Interviewer: What chemical problem does this site on Pseudomonas aeruginosa acylphosphatase pose for a nanobody?

Designer: It is a strand lying beside a helix. A binder has to satisfy the strand's backbone with hydrogen bonds and cover small nonpolar residues, while accommodating the negatively charged glutamates among them. Every structure and outcome here is a computer prediction, with no laboratory measurement behind it.

Interviewer: The target sequence is: MARICLHAYVGGRVQGVGFRQATREEADRLELDGWVRNLDDGRVEVVWEGEEDRAKALERWLGRGPRHAEVSAVEVEQMPLQGIAGFVVRR

The starting nanobody is: QLQLVESGGGLVQAGGSMRLSCAASGFTDFEEIGWHRQAPGKQRELVAKIVGGRPIYDDSVKGRFTISRDNTKNTVYLQMNSLKVEDTAVYYCAAYVRDGIFYSRYWGQGTQVTVSS

This is the structural model for those sequences.
């Protein structure tokens, strides 16, 4: 199974709703490495890498987010593997 | 599966012309499709794109380059005239595709254009 790295910007009502913590929990469940952070413009930025099917599962999950999130857009692009170990919430 | 394959690059003398092609397969719609380029040591930059059927050009190529699309072949062309040494770069086909709230950008592998003086 191929290992891929994906990069996304998540827009909508996505800050202040537990999005970063939920993303980390979902990434851990899917055995994905990477990070998540809030951006000053109100979006959430996510980088994740791992097995292709699991990486795409997190992509689909970002379109829903946690219970109180209202996701209006997910912009995604594949990028080179970053070699990240573990999944962290960044500043 | 969406796939973008560029062709038509090569070596050309300054003042010459060259036509690039991008065969797009797998998807039937695009928010945007077009061309970017990357010269050695520089960032990838927009050259030309088609959005809603309308071409958009970077100022550096206006009047010299023409982007067009063959609707029957799902192929995008870049006609490059009056080429300059500064146009030397790898030219990438790029597509921006929407599926509901998901927006995905795809890139071809690139084709080298070298303009000699």
């Amino acid at each position: 199974m191929a290992r891929i790295c994906l990069h996304a910007y998540v827009g909508g009502r996505v800050q202040g709703v537990g999005f970063r913590q939920a993303t980390r929990e979902e990434a851990d469940r899917l055995e994905l490495d990477g990070w998540v952070r809030n951006l000053d413009d109100g979006r959430v930025e996510v980088v994740w890498e791992g097995e292709e099917d699991r990486a795409k599962a997190l992509e689909r999950w970002l379109g829903r987010g946690p219970r109180h999130a209202e996701v209006s857009a997910v912009e995604v692009e594949q990028m080179p593997l970053q070699g990240i170990a573990g999944f962290v919430v960044r500043r | 599966q969406l796939q973008l394959v560029e062709s038509g690059g090569g070596l050309v003398q300054a003042g010459g012309s060259m036509r690039l092609s991008c065969a797009a397969s797998g998807f039937t719609d695009f928010e945007e499709i077009g061309w970017h380029r990357q010269a050695p040591g520089k960032q990838r930059e927009l050259v030309a794109k088609i959005v809603g059927g309308r071409p958009i050009y970077d100022d550096s190529v206006k009047g010299r380059f023409t982007i067009s699309r063959d609707n029957t072949k799902n192929t995008v062309y870049l006609q490059m005239n009056s080429l300059k040494v500064e146009d030397t770069a790898v030219y990438y086909c790029a597509a921006y595709v929407r599926d509901g709230i998901f927006y995905s950008r795809y890139w071809g592998q690139g084709t080298q254009v070298t303009v000699s003086s």

Numbering each chain sequentially, how do they meet?

Designer: Mostly through the binder's CDR3 loop. Its I101 rests against target G63, V71 and S72, its F102 against target E59, G63 and V74, and its Y103 against target A73 and E75. Backbone hydrogen bonds join I101 to target V74, Y103 to V74 and V76, and binder R105 to V76. Framework residue W107 hydrogen-bonds to target E77. Each design is made from the incumbent, the best so far.

Interviewer: What happens with F102→G + Y103→H?

Designer: That design is predicted to bind far worse than the start, and has no reliable placement on the target. Glycine removes the ring lying between helix and strand, while histidine shrinks the one over target A73 and E75. Their effects aren't separated here.

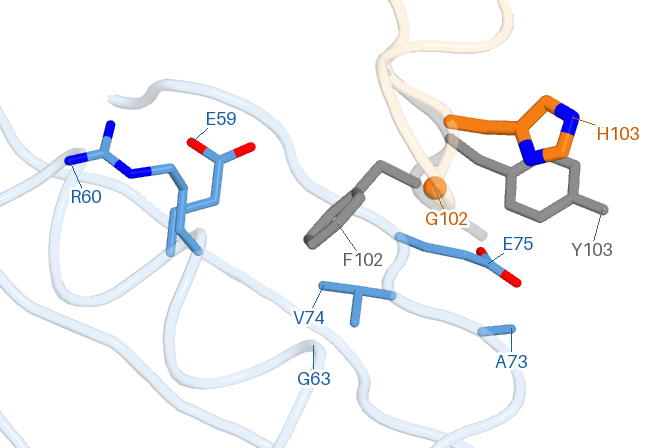
F102→G + Y103→H is laid onto the incumbent's pose, with old side chains gray, new ones orange and target residues, including E59, G63 and E75, blue. Here and below, any dashes link polar atoms that lie close in one sampled model; only those that persist from model to model count as bonds in the text.

Interviewer: And I101→P + Y103→M?

Designer: It scores far below the start, with no clear binding mode. Proline lacks a backbone NH, which could disrupt pairing with target V74, though methionine also removes an aromatic contact.

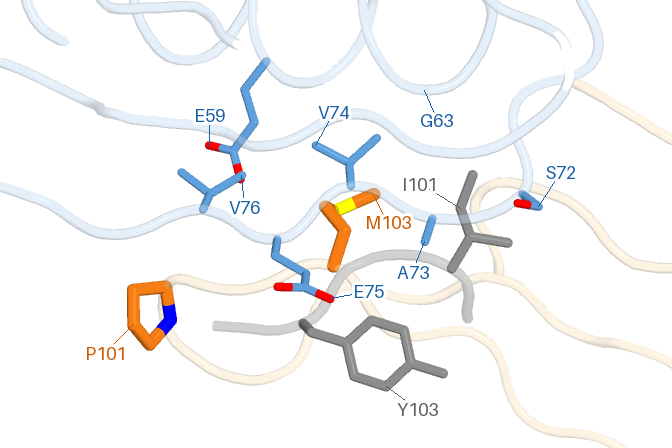
I101→P + Y103→M is shown with target G63 and S72 through V76.

Interviewer: How about I101→F alone?

Designer: It comes out far behind in the prediction. Isoleucine fits against target G63, V71 and S72, whereas this design finds no settled position. A rigid ring may be too bulky there.

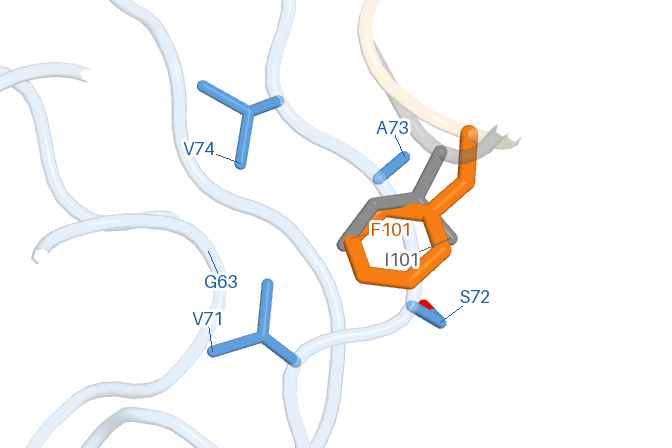
I101→F appears beside target G63, V71 and S72.

Interviewer: What does I101→Y + F102→W do?

Designer: It is predicted to bind much worse, and its placement is uncertain. Both side chains touching target G63 grow, so crowding against the helix is plausible.

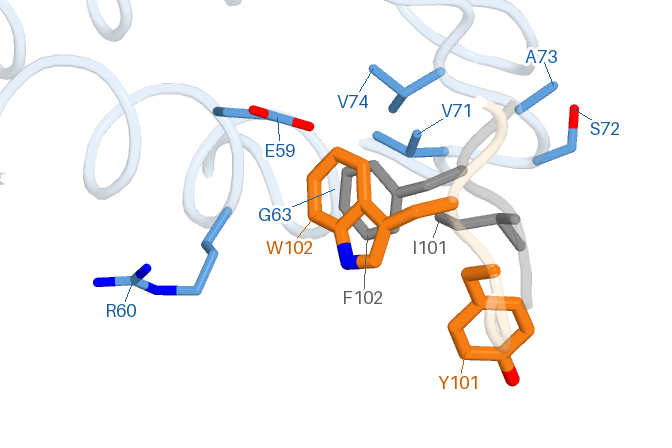
I101→Y + F102→W is overlaid on the incumbent's pose near target E59, G63 and V74.

Interviewer: And I101→V?

Designer: That scores below the start. Valine keeps isoleucine's branching but is a carbon shorter, so it may fill the space by target G63 and S72 less well. There is no dependable pose to confirm that.

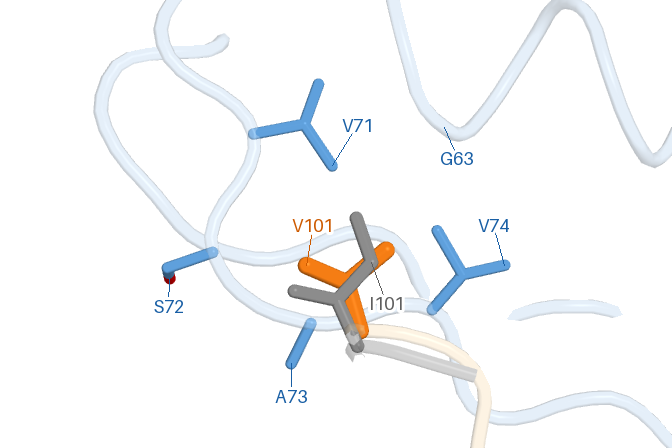
I101→V is drawn with target G63, V71 and S72.

Interviewer: How does F102→R + Y103→T fare?

Designer: It comes out far behind in the prediction, without a credible docked arrangement. Two rings that cover the target give way to polar side chains. Arginine could in principle pair with target E59, but any such attraction seems insufficient.

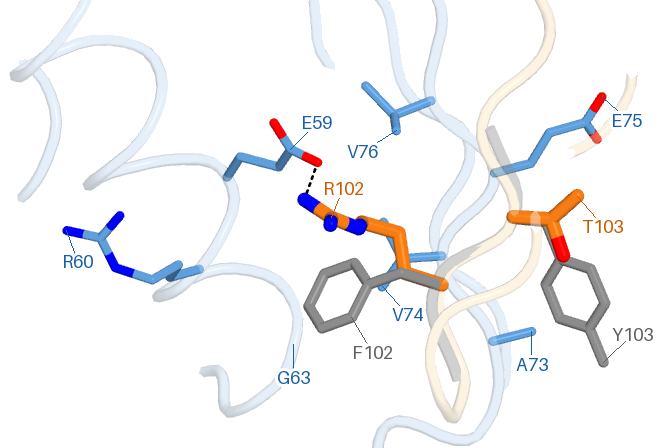
F102→R + Y103→T is shown near target E59, V74 and E75.

Interviewer: What about F102→V?

Designer: The design is predicted to bind far worse, with no trustworthy pose. Valine is still hydrophobic, but probably cannot span target E59, G63 and V74 as phenylalanine does. Reach and shape appear to matter here.

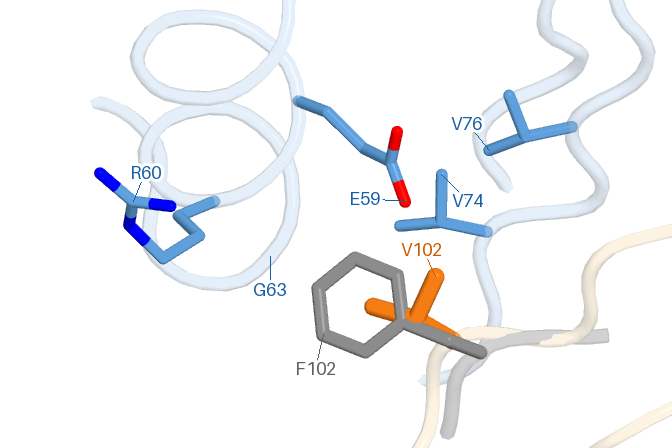
F102→V appears with target E59, G63 and V74.

Interviewer: And I101→L?

Designer: It comes out behind in the prediction, and its contacts can't be assigned. Leucine matches isoleucine in size but branches farther out, suggesting that the surface around target G63 and S72 is sensitive to shape.

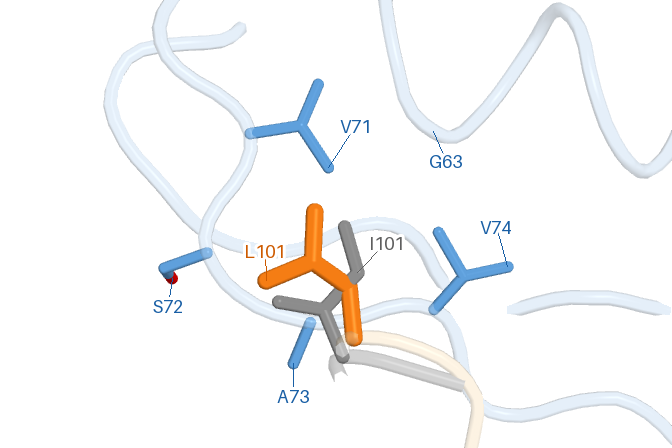
I101→L is seen beside target G63, V71 and S72.

Interviewer: What comes of I101→Q + Y103→K?

Designer: It scores far below the start and lacks a definite placement. Flexible polar chains replace two packing residues, which probably costs more than lysine could gain near target E75.

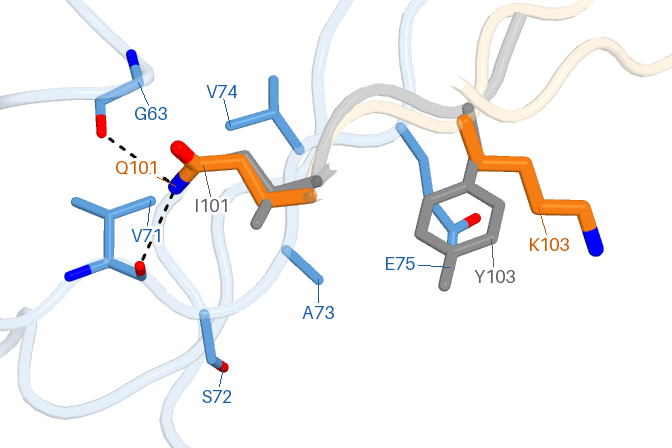
I101→Q + Y103→K is drawn near target G63, S72 and E75.

Interviewer: How about Y96→L?

Designer: This design is predicted to bind better, and becomes the incumbent. The tyrosine, early in CDR3, only grazes target E75, whereas leucine settles against it. Binder R105 also gains a salt bridge to E75, perhaps because the smaller neighbour leaves room for the charges to meet.

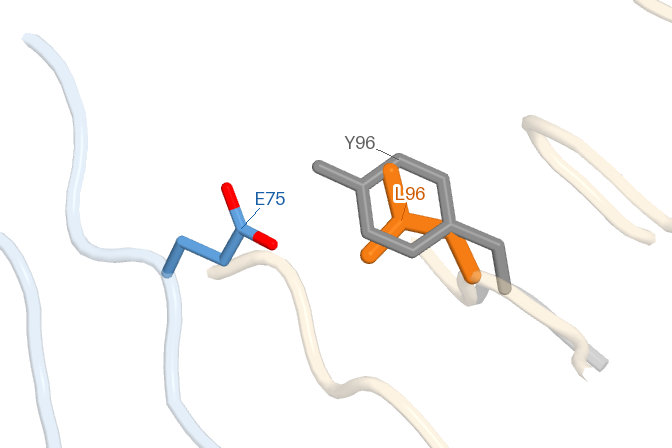
Y96→L is shown with target E75.

Interviewer: With L96 carried forward, what does I101→Y do?

Designer: It scores far below the incumbent. Isoleucine's contacts with target G63, S72 and V74 give way to an unresolved interface. As with phenylalanine, a large ring seems a poor fit.

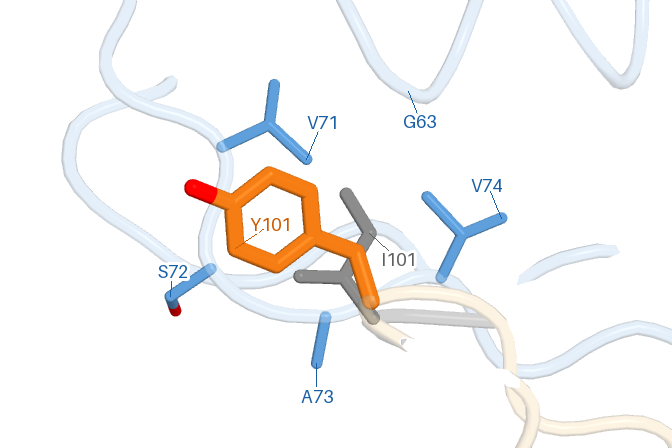
I101→Y appears near target G63, S72 and V74.

Interviewer: And Y103→F?

Designer: It comes out about level in the prediction, so the incumbent stays. Phenylalanine keeps the contacts with target A73 and E75 and the backbone bonds to V74 and V76. The tyrosine hydroxyl looks dispensable.

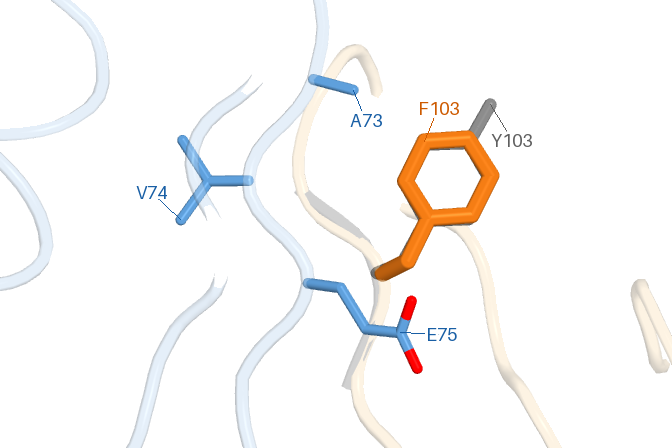
Y103→F is drawn beside target A73, V74 and E75.

Interviewer: What about I101→F + F102→V?

Designer: That is predicted to bind much worse, with no convincing pose. Each mutation is costly alone in the starting design, and moving the ring one position along apparently doesn't restore the fit around target G63.

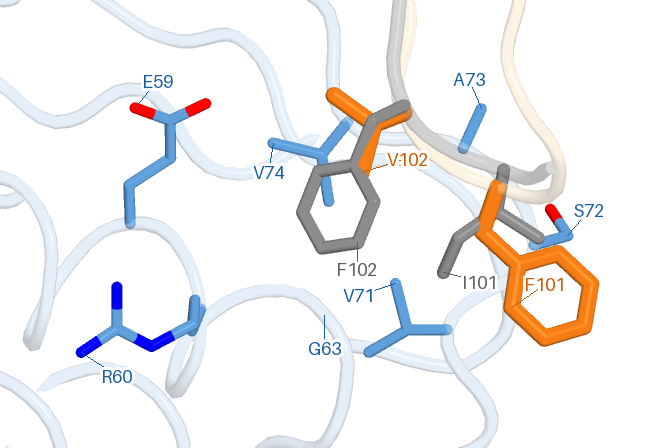
I101→F + F102→V is shown with target E59, G63, S72 and V74.

Interviewer: How does I101→H + S104→F fare?

Designer: It scores below the incumbent. Histidine retains the backbone bond to target V74 and the contact with S72, but loses G63. Binder S104 only brushes target E59 and V76, while phenylalanine there lies against V76. The loss at the helix may outweigh that gain, but neither mutation is isolated.

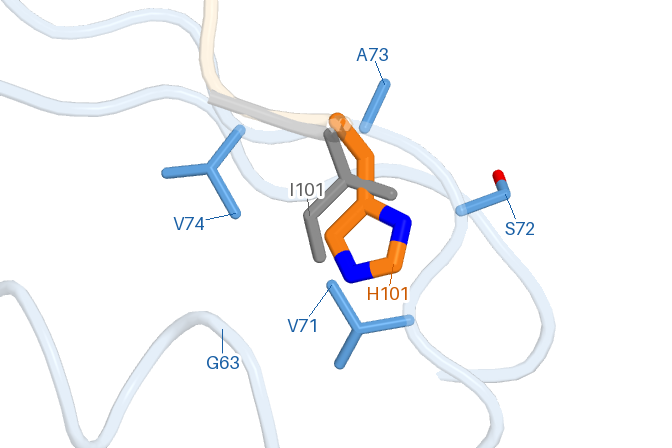
I101→H is seen with target G63, S72 and V74.

Interviewer: And Y103→H alone?

Designer: It is predicted to bind about as well, leaving the incumbent in place. Histidine keeps the backbone bonds and touches target E75, though no longer A73. Binder L96 and R105 also lose their packing and salt bridge with E75, so the contacts don't readily explain the tie. The result does suggest that glycine is the larger problem in F102→G + Y103→H.

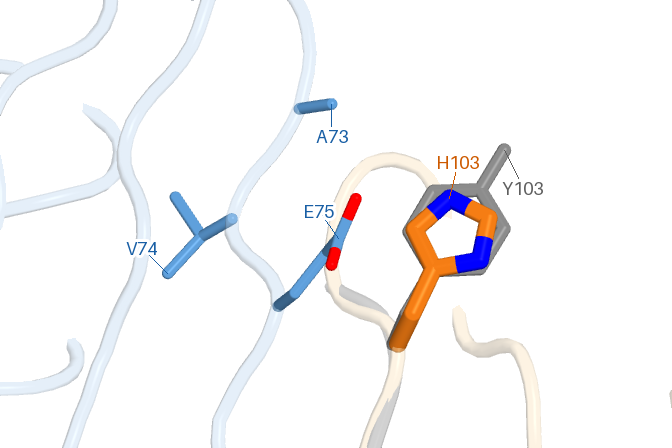
Y103→H appears beside target A73, V74 and E75.

Interviewer: What happens with Y103→F + R105→P?

Designer: It comes out far behind in the prediction, and cannot be placed reliably. Since Y103→F alone changes little, proline is the likely cause. It removes the charge that pairs with target E75, and its constrained backbone, lacking an NH, may break the bond to V76.

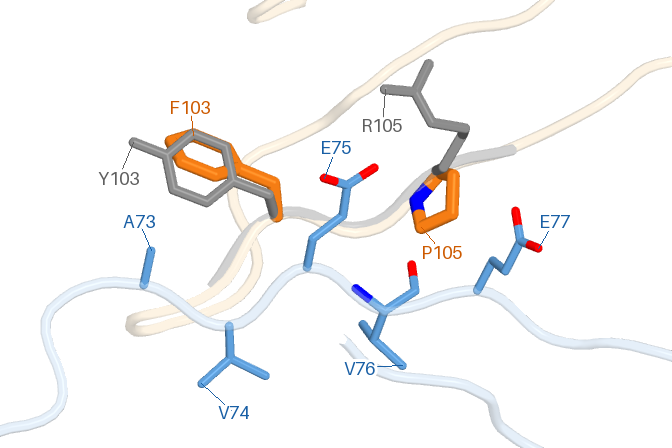
Y103→F + R105→P is laid onto the incumbent's pose along target A73 through E77.

Interviewer: And Y103→D?

Designer: That design is predicted to bind worse. The backbone bonds persist, but aspartate loses target A73 and puts a negative charge against E75, whose contacts with binder L96 and R105 disappear. Histidine loses those same contacts without an evident penalty, so charge repulsion is the likelier explanation.

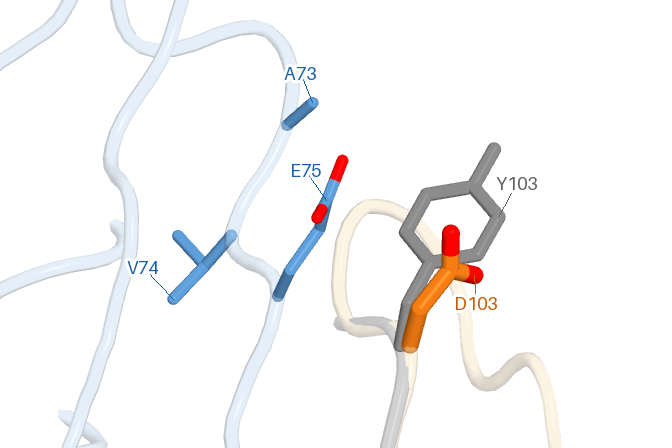
Y103→D is drawn with target A73, V74 and E75.

Interviewer: How about V51→A + S104→Y?

Designer: It comes out ahead in the prediction and replaces the incumbent. Where serine hardly reaches the target, tyrosine rests against E59 and V76 and hydrogen-bonds to E59, spanning helix and strand. A ring with a polar tip suits that mixed surface. Binder position 51, in CDR2, makes no consistent target contact before or after. The contacts point to Y104, but the credit can't be divided between the mutations.

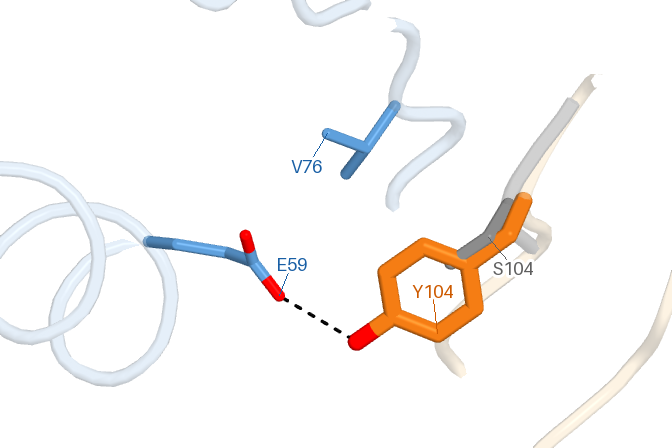
S104→Y is shown with target E59 and V76.

Interviewer: Which design is best overall?

Designer: The one carrying V51→A + Y96→L + S104→Y. It is predicted to bind far better than the start, with moderate confidence in its modelled interface.

Its sequence is: QLQLVESGGGLVQAGGSMRLSCAASGFTDFEEIGWHRQAPGKQRELVAKIAGGRPIYDDSVKGRFTISRDNTKNTVYLQMNSLKVEDTAVYYCAALVRDGIFYYRYWGQGTQVTVSS

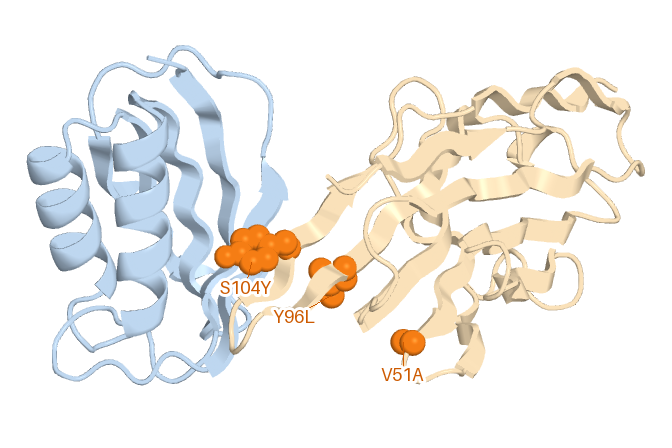
The whole final complex shows the target in pale blue and the binder in pale orange, with side chains that differ from the start as orange spheres.

Interviewer: So what does this target want from a binder?

Designer: The predictions favor a CDR3 that pairs with target V74 and V76 through the backbone of binder positions 101, 103 and 105. Against the helix, they prefer isoleucine at 101, even over valine or leucine, and phenylalanine at 102. Position 103 is more tolerant, accepting tyrosine, phenylalanine or histidine.

In the favored design the target's glutamates also have partners: binder L96 and R105 meet E75, Y104 offers a ring and a hydrogen bond to E59, and W107 bonds to E77. The predictions argue against large rings at 101, small side chains at 102, a negative charge at 103 and, probably, proline where the backbones pair.